Substitutions in a minibinder against the amidohydrolase PncC

A histidine on an accessible strand marks the binding site on nicotinamide-nucleotide amidohydrolase PncC from Halodesulfovibrio. Beside that strand lie a helix face and the target's N-terminal segment, and a 74-residue minibinder reaches across all three. All structures and outcomes here are computed, not measured.

Target sequence: MHIPELSTQIVELGELLRQNKYMLGTAESCTGGLLSMLLTEVSGSSDWFRGTIVSYANEVKESILHVPHETLLEHGAVSEQTALAMVRGVQEALNLQVAISVTGIAGPTGGTEDKPVGTVWIGFALGTQHFALHHVFSGGRADVRYQTAMAAITTLLHELKR

Starting binder sequence: MEDLTFEEALKEAEKIAKKRKFKEKGYELTEVKEIGGLFYWFIYSKGKKKIIIPIFKGMPYLKKNIKDLLKERR

The histidine is target His135. Binder strand 3 pairs with the backbone of its neighbours, His134 and Val136. Binder strand 2 lies against the target helix around Ala151, while binder helix 2 covers target Asp143, Tyr146 and the N-terminus. Each mutant is built on the baseline, the best design so far, and compared with it.

By the model's reckoning, L38K+K50H is a far weaker binder than the baseline. Binder Leu38 on strand 2 normally rests against target Glu5 and Leu6, while binder Lys50 on strand 3 only grazes target His134. The mutant cannot be placed reliably, so its contacts are unknown. A charge may suit the surface of target Leu6 poorly, but either substitution could be responsible.

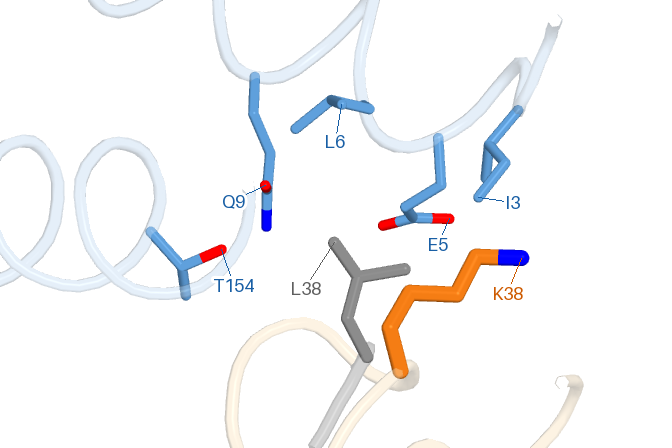
L38K near target Glu5, Leu6 and Gln9, with the old side chain gray, the new one orange and target residues blue. Only one of the repeated predictions is pictured each time, with dashes for its possible hydrogen bonds; some don't hold up in repeat predictions, and the text doesn't count them.

K25L+F39M is expected to bind about as tightly as the baseline and is not kept. Leucine at binder loop position 25 gives up a salt bridge to target Asp114. On binder strand 2, Phe39 covers target Gln147, Met150 and Ala151, whereas methionine meets Ala151 and Thr154. Binder Phe56 picks up target Ala151 and binder Leu62 picks up target Met150, which may offset the losses.

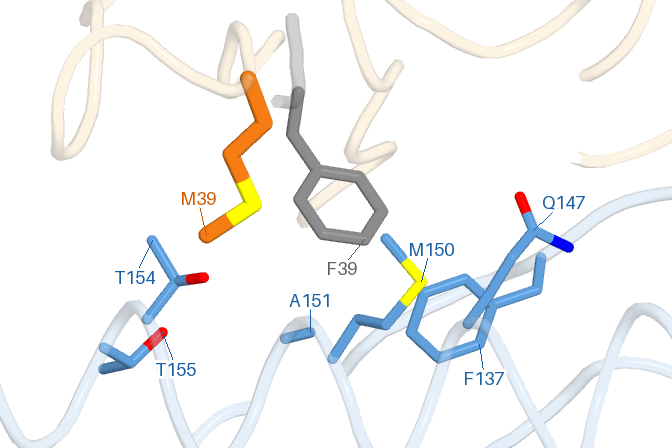
F39M among target Gln147, Met150, Ala151 and Thr154.

With F39M+I52V, the predicted grip is looser than before. Binder Met39 again shifts toward target Thr154. Valine at binder position 52 preserves the strand pairing and the contact with target His135, but is a carbon smaller than isoleucine and loses target Leu133. Since F39M is tolerated in the previous pair, the valine is the likelier cause.

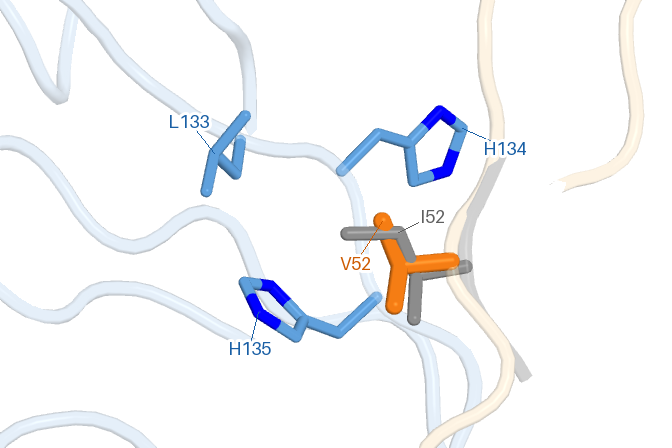
I52V beside target Leu133, His134 and His135.

The model rates I53Q+L62V a far weaker binder than the baseline. Glutamine on binder strand 3 adds a hydrogen bond to the backbone of target Val136. On binder helix 2, however, valine loses the hold that Leu62 has on target Met1, Asp143 and Tyr146, and its neighbours shed contacts too. A short, beta-branched residue may seat this helix poorly.

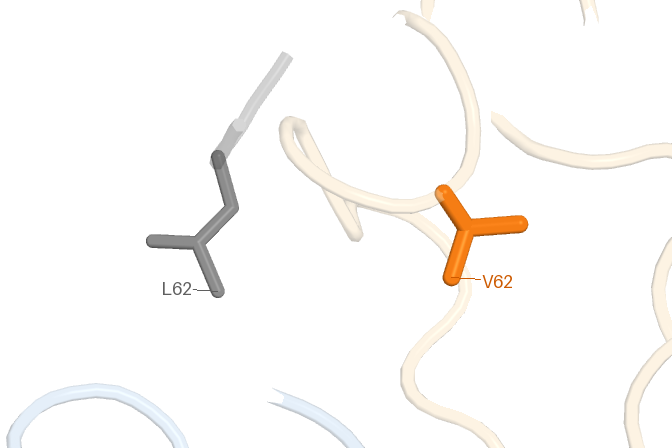
L62V, with the old binder laid onto the new pose and no target residue close enough to draw.

K21L+I53V is expected to bind far less tightly. Binder Lys21, in a loop, and Ile53 only brush target Glu113 and Val136, respectively, and neither replacement makes a lasting contact. The binder shifts, and its Ile52 loses the backbone hydrogen bond to target His134. Frayed strand pairing could account for the drop, though the slight original contacts do not explain the shift.

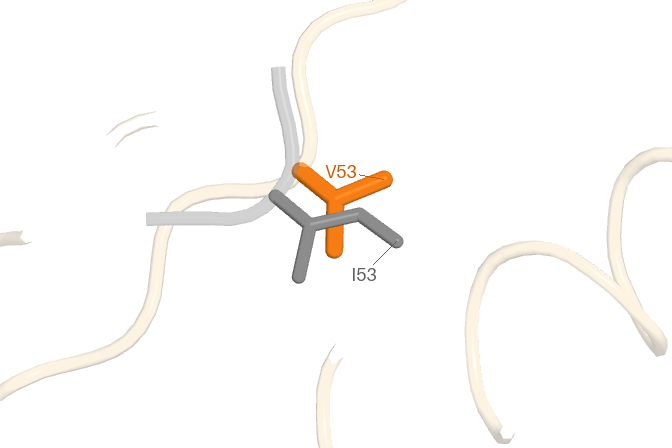
I53V, with the old binder laid onto the new pose and no target residue within drawing range.

M59D loosens the modelled grip. Binder Met59 on helix 2 lies against target Asp143 and Gln147, and aspartate holds neither. Binder Leu62, Lys63 and Ile66 also lose contacts. The substitution removes nonpolar surface and puts a negative charge near target Asp143, and both effects probably unsettle the helix.

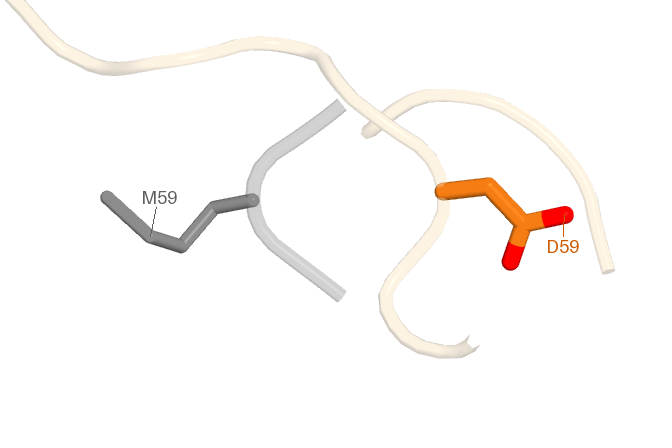
M59D, with the old binder superposed on the new pose and no target residue near enough to show.

By the model's reckoning, W41T+M59Y is about as good a binder as the baseline, which stays. Threonine on binder strand 2 loses the contact between Trp41 and target Thr155. Binder Tyr59 stays against target Asp143 and donates a hydrogen bond to the backbone of target Gly139. A gain may cancel a loss, or both changes may matter little.

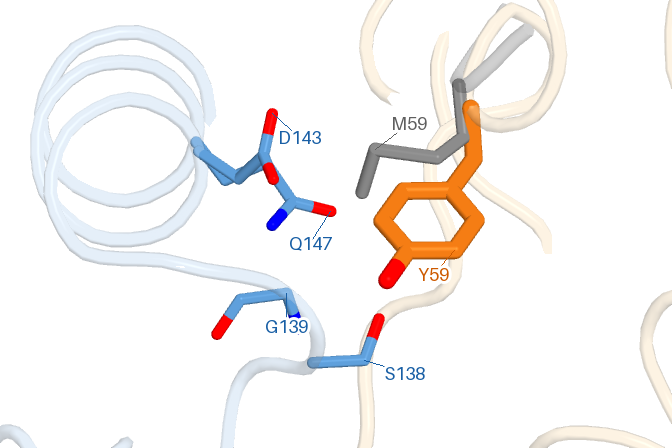
M59Y near target Gly139, Asp143 and Gln147.

W41H+M59F is predicted to bind less tightly. Binder His41 scarcely reaches target Thr155. Binder Phe59 keeps methionine's partners, target Asp143 and Gln147, but lacks the hydroxyl that tyrosine offers to target Gly139. Binder helix 2 also loses touch with target Tyr146 and Ala142, so the ring may fit awkwardly, although the two effects cannot be separated.

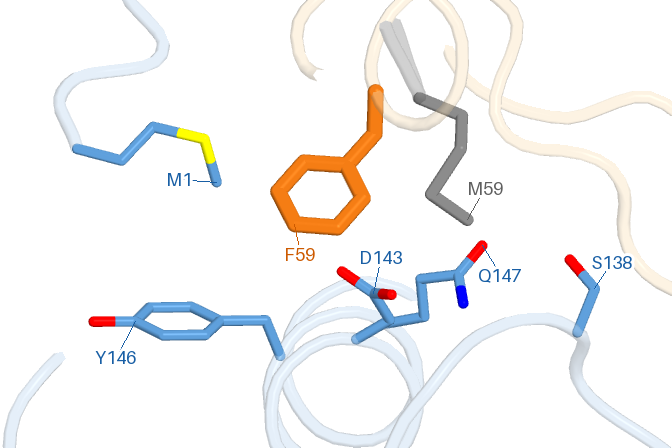
M59F beside target Asp143, Tyr146 and Gln147.

W41Y tightens the predicted grip and becomes the baseline. Where binder Trp41 simply leans on target Thr155, tyrosine forms a hydrogen bond with it. Threonine presents both a methyl and a hydroxyl, so a ring tipped with its own hydroxyl is plausibly a better match. With no second substitution, the gain belongs to this position.

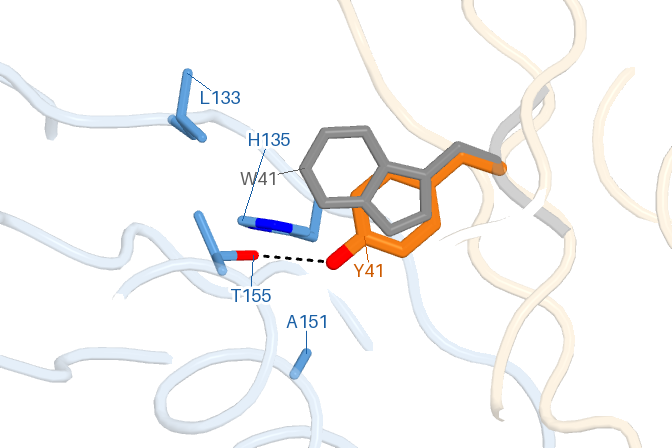
W41Y among target Leu133, His135, Ala151 and Thr155.

The model makes P54F+I66Y a far weaker binder than the new baseline. On binder strand 3, Pro54 sits against target His135 and Phe137. Phenylalanine leaves the histidine and extends to target Gln147, Met150 and Ala151, where it may crowd binder Phe39. On binder helix 2, Tyr66 loses isoleucine's contact with target Ala142. Links from binder Lys25 to target Glu113 and from binder Gly36 to target Gln9 also disappear.

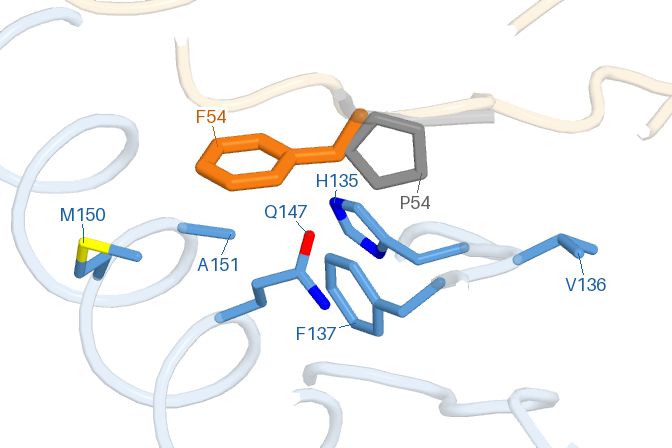
P54F among target His135, Phe137, Gln147 and Met150.

L62V+N65F is expected to bind less tightly than the baseline. On binder helix 2, Phe65 touches target Met1 just as asparagine does. Binder Val62 also touches that methionine but falls short of target Asp143 and Tyr146. Both mutants carrying L62V fare poorly, which suggests that leucine's reach matters.

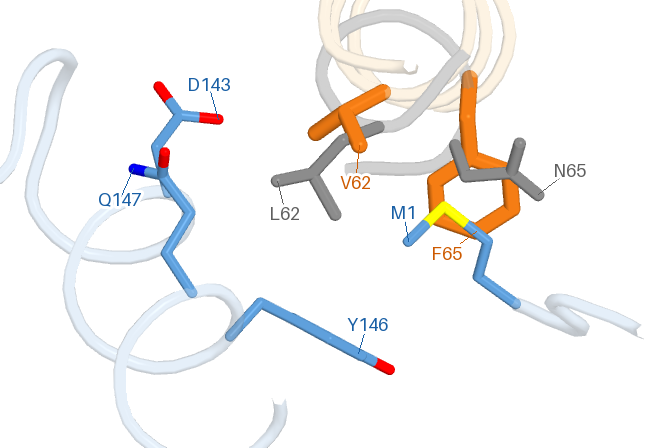
L62V and N65F near target Met1, Asp143, Tyr146 and Gln147.

The computed grip of I52V+F56M is looser than before. Binder Val52 again loses target Leu133. Further along binder strand 3, methionine retains the contacts of Phe56 with target Gln147 and Met150 but misses Ile3, and binder Tyr61 loses its hydrogen bond to target His2. Both substitutions thin the nonpolar packing, a likely reason for the decline.

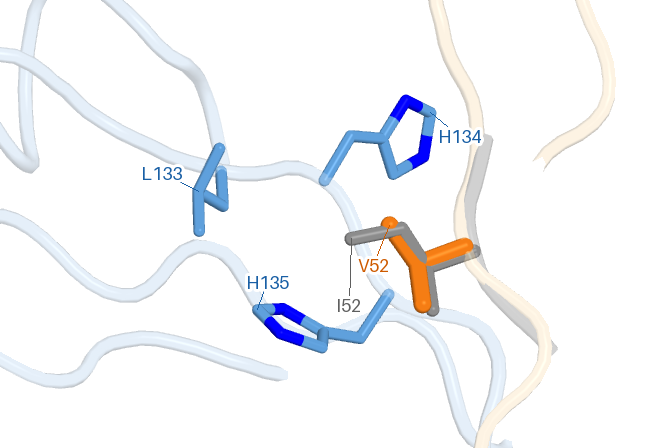
I52V against target Leu133, His134 and His135.

I52T+I53V is a weaker binder in the model. Binder Thr52 maintains the backbone pairing but, like valine, does not reach target Leu133. Binder position 53 still only skims target Val136, and the salt bridge from binder Lys25 to target Glu113 is lost. Pairing alone seems not to replace a longer nonpolar side chain at position 52.

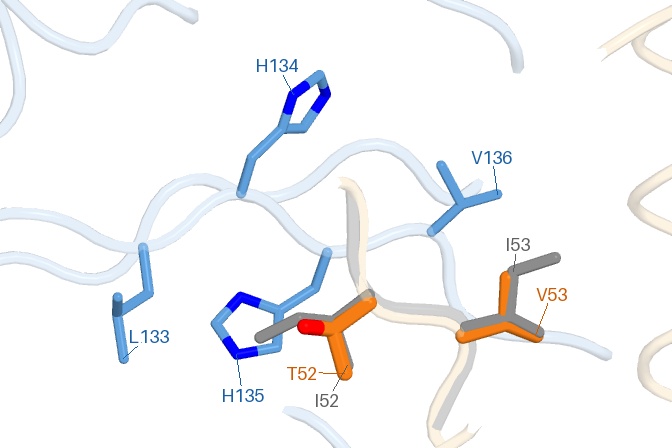
I52T and I53V along target Leu133, His134, His135 and Val136.

I52M+I66W is expected to bind about as tightly as the baseline and is not carried forward. Binder Met52 keeps the pairing and does reach target Leu133, consistent with length being useful here. Binder Trp66 stays on target Ala142 and adds a hydrogen bond to Asp143, while binder Tyr61 loses its bond to target His2.

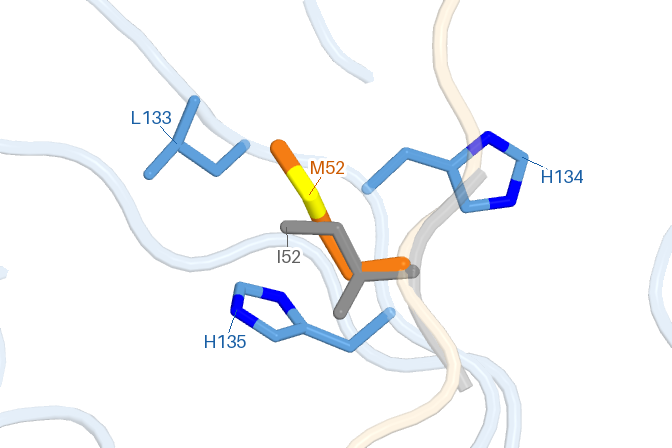
I52M beside target Leu133, His134 and His135.

With F39Y+I51S, the predicted grip is far looser, and no dependable placement emerges. Tyrosine adds a hydroxyl to binder Phe39, which lies against target Gln147, Met150 and Ala151. Serine removes the bulk that binder Ile51 on strand 3 sets against target His134. Burying a polar group and losing that packing are both possible costs.

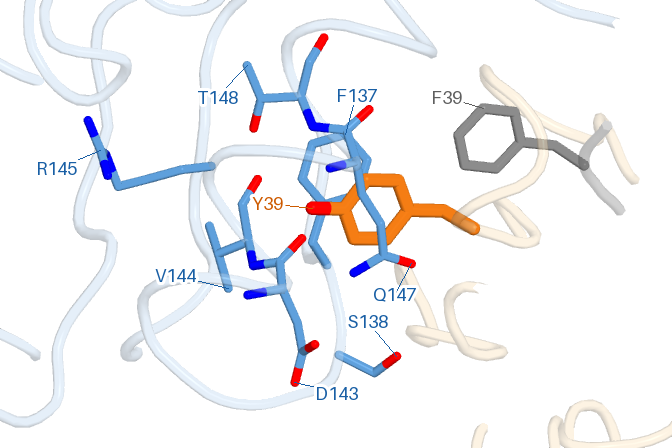
F39Y, laid onto the earlier design's pose, near target Phe137, Val144, Gln147 and Thr148.

By the model's reckoning, Y61Q+N65M is a stronger binder, and both helix 2 substitutions join the baseline. Glutamine gives up the contacts of binder Tyr61 with target Met1, Ile3 and the His2 backbone. Binder Met65 keeps target Met1 and adds Tyr146. A flexible nonpolar chain spanning those two residues is the likelier source of the gain, though it is not tested alone.

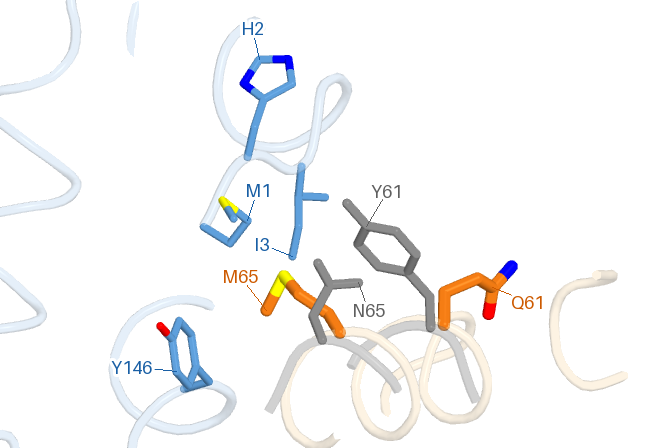
N65M and Y61Q near target Met1, His2, Ile3 and Tyr146.

F22Y+Y41N is predicted to bind about as tightly as this baseline and is set aside. Binder loop position 22 only grazes target Val136 with either ring. Binder Asn41 loses the hydrogen bond to target Thr155. The contacts do not explain why this costs so little, but the bond appears dispensable in this background.

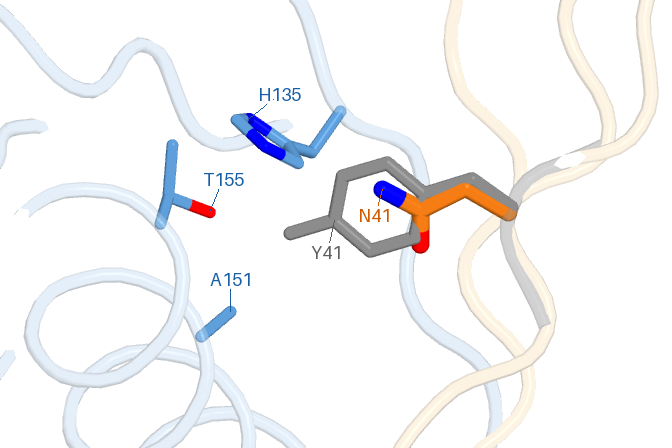
Y41N near target His135, Ala151 and Thr155.

P54S+Q61Y tightens the modelled grip, and both substitutions are kept. Unlike proline, serine has a backbone NH to donate, and binder Ser54 forms a backbone hydrogen bond with target Val136. It also bonds to target His135 and stays against Phe137. The restored binder Tyr61 regains target Ile3 and the His2 backbone, while binder Arg20 gains a hydrogen bond to target Thr119. Longer strand pairing and the recovered N-terminal contacts may both contribute.

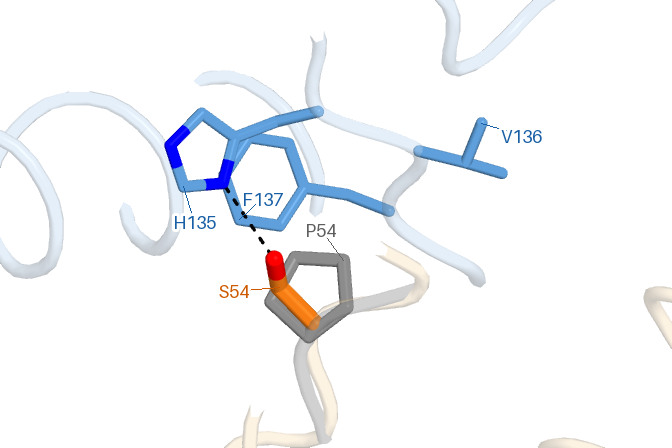
P54S beside target His135, Val136 and Phe137.

This mutant is the best design overall. It differs from the start by W41Y+P54S+N65M and is predicted to bind far better, with a confidently modelled interface.

Final binder sequence: MEDLTFEEALKEAEKIAKKRKFKEKGYELTEVKEIGGLFYYFIYSKGKKKIIISIFKGMPYLKKMIKDLLKERR

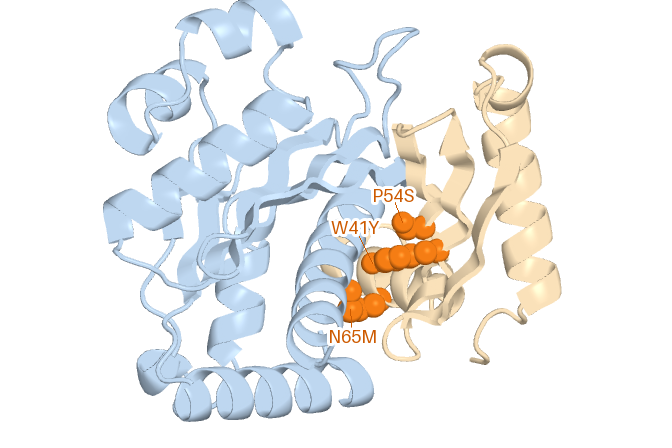
The final complex, with the target pale blue, the binder pale orange and the side chains changed by W41Y+P54S+N65M as orange spheres.

The predictions favor a binder that pairs its strand with target His134 and Val136 and covers the surface alongside. Binder position 52 does best with isoleucine or methionine, long enough to reach target Leu133, and position 54 with a small residue such as serine, able to bond to target His135 and Val136. Against the target's helices, the best design uses nonpolar Leu38, Phe39 and Phe56. Tyrosine is favored over tryptophan at binder position 41, facing target Thr155, though smaller residues are tolerated in some pairs.

On binder helix 2, the predictions favor Met59, Leu62 and Met65 over the target patch formed by Asp143, Tyr146, Gln147 and Met1, with binder Tyr61 holding the target's N-terminal backbone. They disfavor aspartate at binder position 59. On the less direct evidence of paired substitutions, they also disfavor shortening binder positions 52 and 62, replacing Ile53, placing a bulky ring at 54, and adding charge or polarity at 38, 39 or 51.